The target is an anti-anti-sigma factor from Actinomycetes.

Target sequence: MASVSEPPSTPFEVHRDRVDPHTVHLVGELDLATRDLLAAALSEAARPGHDLVVDCSQLDFIDASGISVLVHAAGMLGEGRLRLTSLRPGPAELIDLLDLPATVPNLCRDGSTR

Starting antibody Fv, numbered sequentially along each chain: VH: EVKLDETGGGLVQPGRPMKLSCVASGFQFDLFAMNWVRQSPEKGLEWVAQIKSMIFDYETYYSDSVKGRFTISRDDSKSSVYLQMNNLRAEDMGIYYCTSTQPKGLYWGQGTLVTVSA VL: DVVMTQTPLSLPVSLGDQASISCRSSQSLVDGSGDNLLHWYLQKPGQSPKLLIYKASNRASGVPDRFSGSGSGTDFTLKISRVEAEDLGVYFCSQTLQPSITFGGGTKLEIK

In silico complex, binder last:
């Protein structure tokens, strides 16, 4: 009996910025299967006392497991801030639903009025 | 419509265990902290325990009156939260509510009665 | 733990009266976004608490505009402009700033 295999899913990618070592760029879907890639990249890019910029312009999807990685990374920054930029509507809605800046004060997003 | 359905209450002898369960629906359960809150005539509303979502590593918190005797747990795949109560005492008697901590305050279940009778 | 002190404990009224209930916290309830994580509930006999006001001043869905909340930091007030029979019951304030959620002792709104 021949098995029909599923095609590979679109890979999640994290890219360090060419100029700013404290900026990373997310591509694709961030979930339980891919969160460890982000965790490793943020651990490499994070410096206590420095802001960490996470460009979400090509991030299609994020769930609670992906958000937990961002929360942990914010904790590594001490006085620095984790800044989410260019969020698409879906991921932005999840961030806003959780009211994350209220519970993680040094995590913020562009376009927030707070 | 948000629903929190508590089960497992009833009559129990002092010193015996009891396990409460709560099944949630109508919201994204895996994103929010869950609590047990109890109510008695003597003490009013009293928070018992909290378990955080995966976002906060499932951290747990207990009131001093239940530490060491009660264990809160959750199963996100079943949208369920549990309270294992060991060594029950008369002061544990009351209505136990399953609640969820939300930006807009607490969601509440209808409660399950725990009666501790010698 | 944050201590929540609610006054009065009993508030006798006539229908149509204005009513005012105070809640004080032992520490500020302002979160990192500047919101006051203080909420008001009404509990009628045989029912669980129902949300009236969240984050100090916002009415929950379906709550009549005769209910209003005000205050910030440590001092909060719930007002009912014209008490109706359906408003009778026990009112609680509660904070969700800390995992150890704490409640006021309740205010019983009852007919004189």
């Amino acid at each position: 009996m021949a098995s029909v295999s599923e095609p590979p899913s679109t890979p999640f990618e994290v890219h360090r910025d060419r100029v700013d070592p404290h900026t990373v760029h997310l591509v694709g879907e961030l979930d339980l299967a891919t969160r460890d890639l982000l965790a490793a990249a943020l651990s490499e890019a994070a410096r206590p006392g420095h802001d960490l910029v996470v460009d979400c312009s090509q991030l299609d999807f994020i769930d609670a497991s992906g958000i937990s990685v961002l929360v942990h990374a914010a904790g590594m920054l001490g006085e620095g801030r984790l800044r989410l930029t260019s969020l698409r509507p879906g991921p932005a809605e999840l961030i806003d639903l959780l009211d994350l800046p209220a519970t993680v004060p040094n995590l913020c997003r562009d376009g927030s009025t707070r | 419509e948000v629903k929190l359905d508590e089960t497992g209450g009833g009559l129990v002898q002092p010193g015996r265990p009891m396990k409460l369960s709560c099944v949630a629906s109508g919201f994204q359960f895996d994103l929010f902290a869950m609590n047990w809150v109890r109510q008695s005539p003597e003490k009013g509303l009293e928070w018992v325990a909290q378990i955080k979502s995966m976002i906060f590593d499932y951290e747990t918190y207990y009131s001093d009156s239940v530490k060491g005797r009660f264990t809160i747990s959750r199963d996100d795949s079943k949208s369920s939260v549990y309270l294992q109560m060991n060594n029950l005492r008369a002061e544990d008697m009351g209505i136990y509510y399953c609640t969820s901590t939300q930006p807009k305050g607490l969601y509440w279940g209808q409660g399950t009665l725990v009666t501790v009778s010698a | 733990d944050v201590v929540m002190t609610q006054t009065p404990l009993s508030l006798p009224v006539s229908l149509g009266d204005q009513a005012s209930i105070s809640c004080r916290s032992s520490q500020s309830l302002v979160d990192g976004s500047g919101d006051n994580l203080l909420h008001w509930y009404l509990q009628k006999p045989g029912q669980s608490p129902k949300l009236l006001i969240y984050k100090a001043s916002n009415r929950a869905s379906g709550v009549p505009d005769r209910f209003s909340g005000s205050g910030s930091g440590t001092d909060f007030t719930l007002k009912i402009s014209r008490v109706e029979a359906e408003d009778l019951g026990v009112y609680f304030c509660s904070q969700t700033l800390q995992p150890s959620i704490t409640f006021g002792g309740g205010t019983k709104l009852e007919i004189k």

All structures and effects on binding here come from a model's predictions, not from measurements.

## Round 1: heavy 31, light 33

Heavy p.Leu31Pro comes with light p.Ser33Gly. The CDR-H1 leucine rests against the target's helical Ala64, Leu94 and Leu98, while the CDR-L1 serine grazes target Pro101, Ala102 and Arg114. The predicted effect is negative. No reliable binding mode emerges; lost hydrophobic contact or altered loop shape could be responsible.

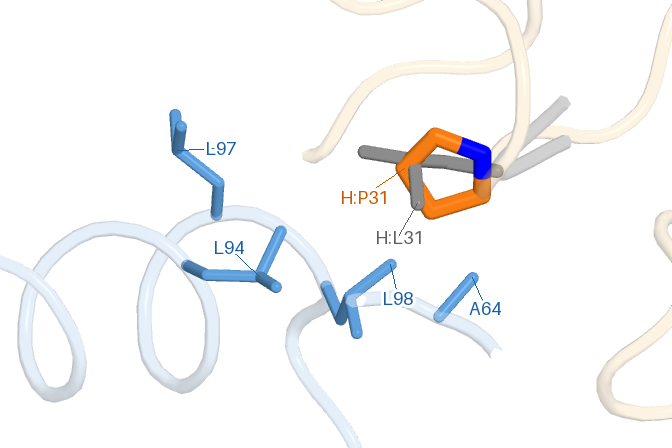
Heavy p.Leu31Pro near target Ala64, Leu94 and Leu98, with the old side chain gray, the new one orange and target residues blue. Dashes in these pictures mark polar contacts in a single prediction; the text counts only contacts that most of the models share.

## Round 2: heavy 54, light 55

Heavy p.Met54Tyr replaces a CDR-H2 contact with target Ala64 and Ser65. Light p.Lys55Glu reverses a CDR-L2 charge that pairs with target Asp99 and lies near target Arg114. This variant is predicted to bind more weakly, with uncertain placement. Glutamate may repel Asp99, or tyrosine may fit poorly.

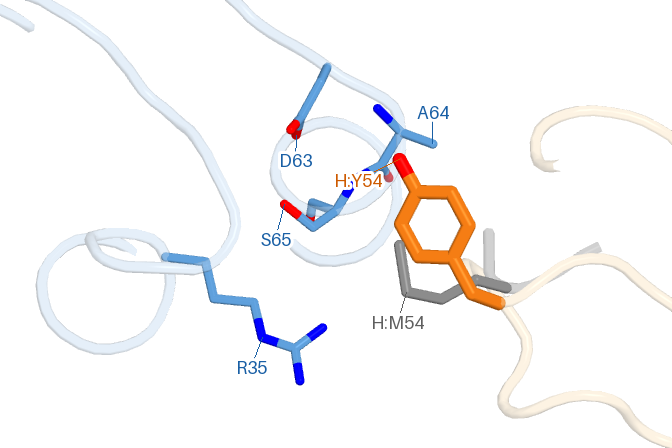
Heavy p.Met54Tyr, overlaid on the earlier pose, near target Asp63, Ala64 and Ser65.

## Round 3: light 32

Light p.Gly32Trp enlarges a residue that only brushes target Pro101. It scores below the starting design, which remains the best so far. The model cannot place it reliably, perhaps because the loop needs glycine's small size or flexibility.

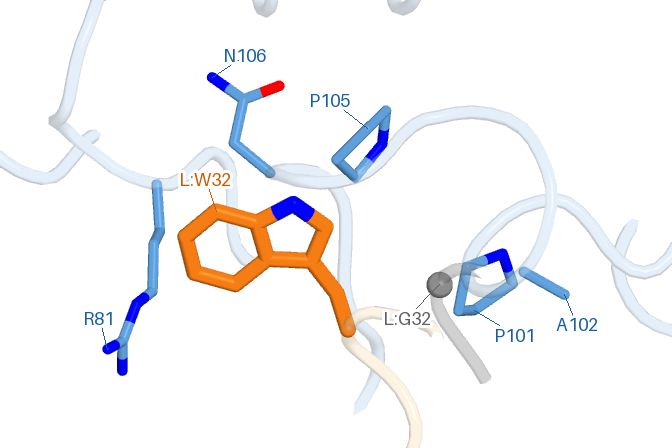
Light p.Gly32Trp near target Pro101, Ala102 and Pro105.

## Round 4: heavy 32

Heavy p.Phe32Trp changes the CDR-H1 ring lying against target Leu97 and Leu98. It is predicted to strengthen binding and is kept. Tryptophan meets the same leucines, and its larger ring may cover them better.

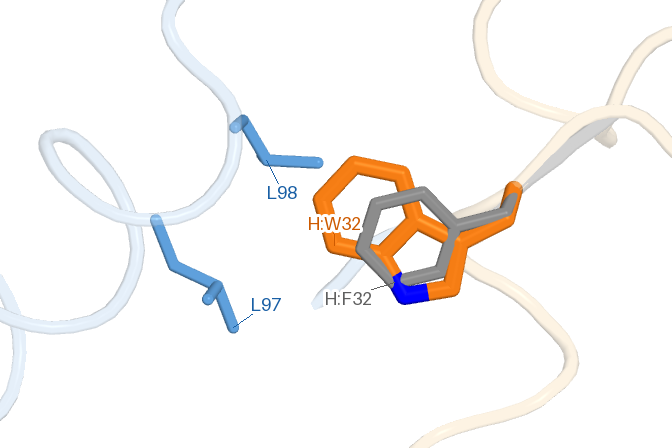
Heavy p.Phe32Trp beside target Leu97 and Leu98.

## Round 5: heavy 55 and 103

Heavy p.Ile55Leu is paired with heavy p.Pro103Asn. The CDR-H2 isoleucine contacts target Ala64, Ile67 and Leu98; the CDR-H3 proline skims target Leu97, Leu98 and Asp99. The pair scores far below the best design so far. No dependable complex is modelled, and either leucine's different branching or the loss of proline's rigidity could matter.

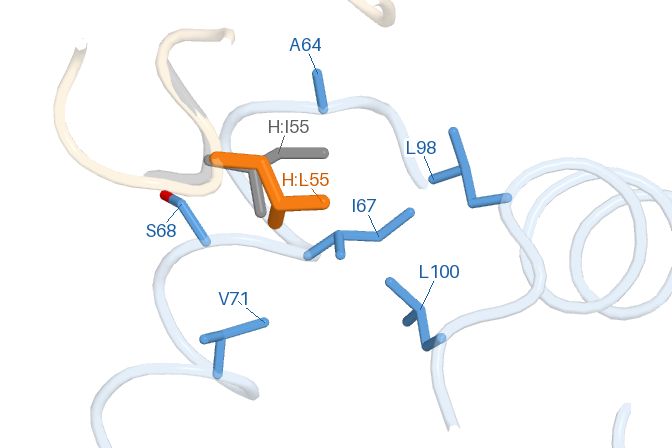
Heavy p.Ile55Leu near target Ala64, Ile67 and Leu98.

## Round 6: heavy 55 and 103 again

The same residues, with the same contacts, now receive heavy p.Ile55Val and p.Pro103Arg. The predicted effect is positive, and both carry forward.

Valine keeps target Ala64 and Ile67 but gives up Leu98. Arginine forms a salt bridge with target Asp99, which gains a hydrogen bond from light Ser33 and loses its bridge to light Lys55. Charge pairing plausibly helps, as may valine's isoleucine-like branching, but neither replacement is tested alone.

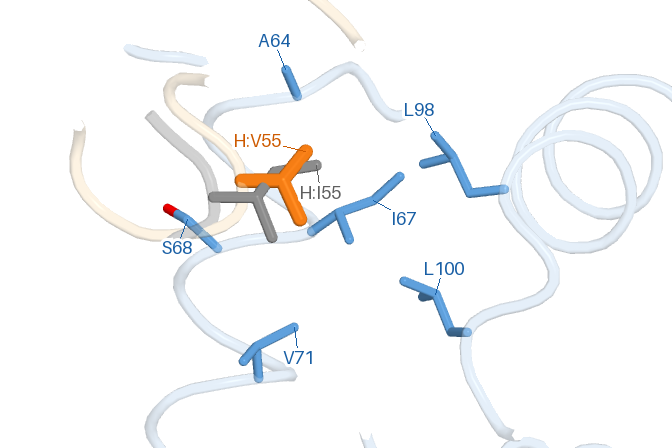
Heavy p.Ile55Val near target Ala64, Ile67 and Leu98.

## Round 7: light 33

Light p.Ser33Thr adds a methyl group to a serine that now sits against target Ala102, hydrogen bonding to its backbone and to target Asp99 and Arg114. This is expected to reduce affinity sharply. The complex becomes uncertain, suggesting that this polar niche has little room for branching.

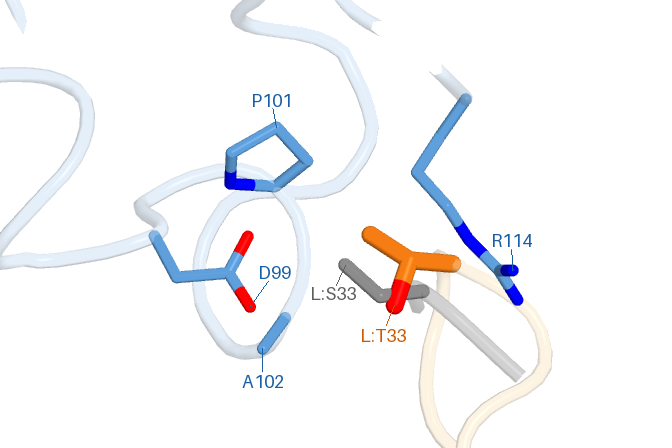
Light p.Ser33Thr among target Asp99, Pro101, Ala102 and Arg114.

## Round 8: light 31

Light p.Asp31Asn neutralizes a residue that touches target Ala102 and lies near the similarly charged target Asp99. Predicted binding is essentially unchanged, so aspartate stays.

Asparagine only grazes Ala102. Heavy Arg103 gains a hydrogen bond to the target Asp96 backbone, while light Gly32 loses its backbone bond to Ala102. These shifts may offset any relief of repulsion.

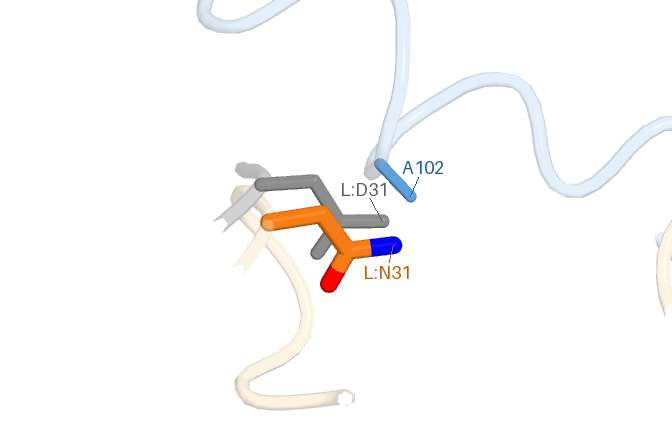
Light p.Asp31Asn beside target Ala102.

## Round 9: heavy 103

Heavy p.Arg103Trp replaces the arginine that leans on target Asp99 and forms a salt bridge with it. The variant is predicted to bind much more weakly. No trustworthy arrangement is found, probably because a bulky, neutral ring is a poor partner for a carboxylate.

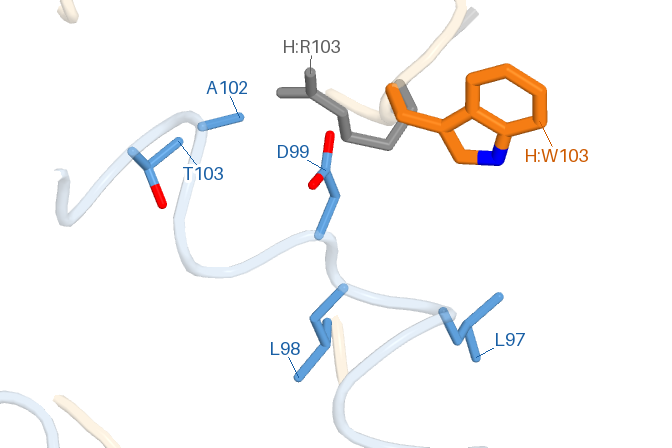
Heavy p.Arg103Trp, overlaid on the earlier pose, near target Leu97, Leu98 and Asp99.

## Round 10: light 32 and 33

Light p.Gly32Ser joins light p.Ser33Thr. Both original residues hydrogen bond to the target Ala102 backbone, and the serine also bonds to target Asp99 and Arg114. The predicted effect is strongly negative, with no clear binding mode. Threonine alone has a similar effect, so this says little about position 32.

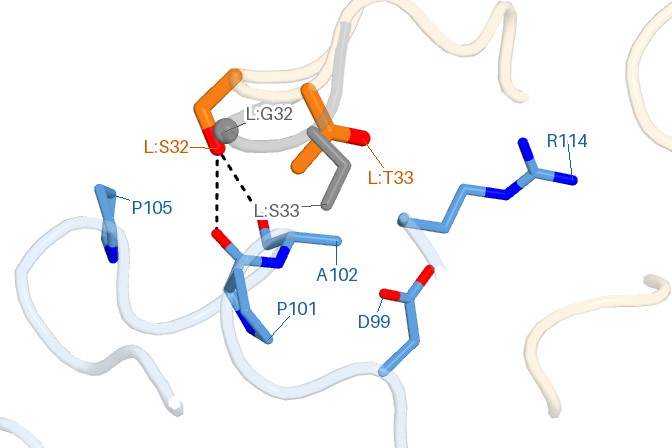
Light p.Gly32Ser and p.Ser33Thr near target Asp99, Ala102 and Arg114.

## Round 11: heavy 32, light 32

Heavy p.Trp32Phe restores the smaller ring against target Leu97 and Leu98, while light p.Gly32Ser replaces the glycine bonded to the target Ala102 backbone. Together they are predicted to weaken binding, and neither is kept.

Phenylalanine retains both leucines, and serine still bonds to Ala102. Light Asp31 is no longer near target Asp99, but light Ser33 loses its bond there. That loss or the smaller ring might explain the decline.

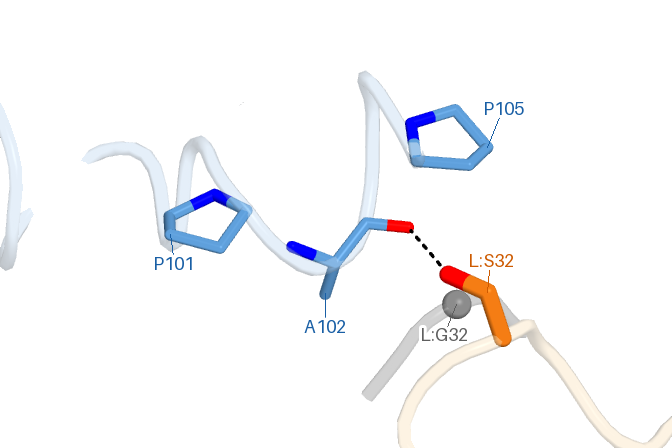
Light p.Gly32Ser near target Pro101, Ala102 and Pro105.

## Round 12: heavy 32, light 31

Heavy p.Trp32Phe, at target Leu97 and Leu98, now accompanies light p.Asp31Ser, which replaces the acid touching target Ala102 near Asp99. The combination is expected to enhance affinity and becomes the best design so far.

Phenylalanine contacts only Leu97, and serine keeps Ala102. Light Lys55 regains the Asp99 salt bridge as heavy Arg103 loses it and bonds to the target Asp96 backbone. Light Ser33 settles against target Pro101 and releases Asp99, while light Gly32 loses its Ala102 bond.

Since tryptophan scores above phenylalanine in round 4, serine is the likelier contributor, though it is not isolated. Round 8 suggests that removing the charge is not sufficient, so small size may matter too.

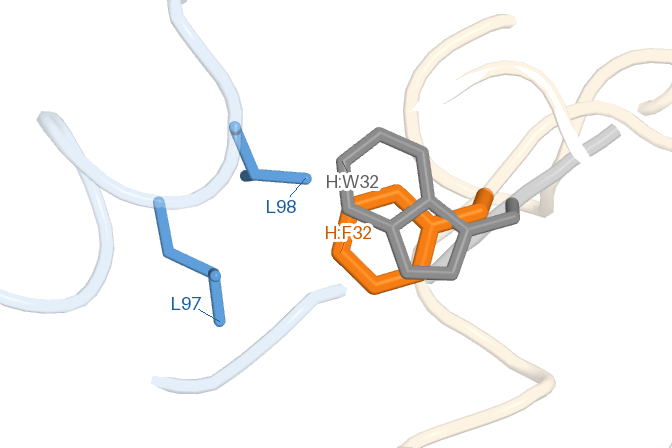
Heavy p.Trp32Phe beside target Leu97 and Leu98.

## Round 13: heavy 30

Heavy p.Asp30His alters a CDR-H1 residue with no consistent target contact. It scores above the best design so far and is adopted. Histidine makes no lasting contact either, so the contacts leave this gain unexplained.

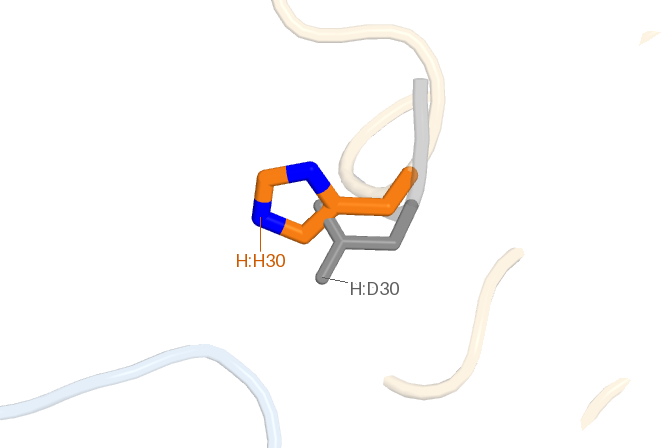
Heavy p.Asp30His, with no target residue close enough to draw.

## Round 14: light 31 and 32

Light p.Ser31Asn and p.Gly32Ser replace a serine touching target Ala102 and a glycine whose backbone now bonds to target Arg114. The pair is predicted to bind more weakly and is dropped.

Asparagine keeps Ala102, but the new serine meets target Pro105 instead of Arg114, and light Ser33 no longer rests on target Pro101. The larger side chains may displace the loop.

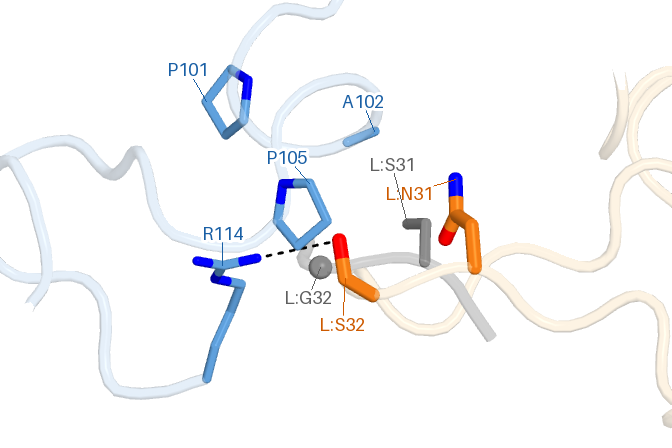
Light p.Gly32Ser and p.Ser31Asn near target Pro101, Ala102, Pro105 and Arg114.

## What the predictions favor

The best design overall comes from round 13 and carries heavy p.Asp30His, p.Ile55Val and p.Pro103Arg with light p.Asp31Ser. It scores far above the start, though its modelled interface is only moderately confident.

Final sequence: VH: EVKLDETGGGLVQPGRPMKLSCVASGFQFHLFAMNWVRQSPEKGLEWVAQIKSMVFDYETYYSDSVKGRFTISRDDSKSSVYLQMNNLRAEDMGIYYCTSTQRKGLYWGQGTLVTVSA VL: DVVMTQTPLSLPVSLGDQASISCRSSQSLVSGSGDNLLHWYLQKPGQSPKLLIYKASNRASGVPDRFSGSGSGTDFTLKISRVEAEDLGVYFCSQTLQPSITFGGGTKLEIK

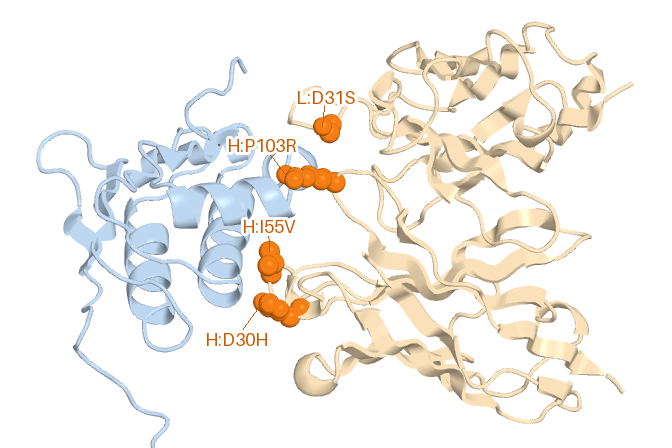
The final complex, with the target pale blue, the binder pale orange and side chains differing from the start as orange spheres.

The predictions favor hydrophobic heavy-chain residues over the target's largely helical patch: Leu31 on target Leu94 and Leu98, an aromatic at 32 on target Leu97, Met54 on target Ser65, Val55 on target Ala64 and Ile67, and Phe56 on target Val71 and Val104. Around target Asp99 they favor positive side chains, heavy Arg103 and light Lys55. Along target Pro101, Ala102 and Arg114 they favor small ones, light Ser31, Gly32 and Ser33.

The clearest things to avoid are threonine at light 33 and tryptophan at light 32 or heavy 103. Serine at light 32, glutamate at light 55 and proline at heavy 31 also look unfavorable, but appear only alongside other replacements.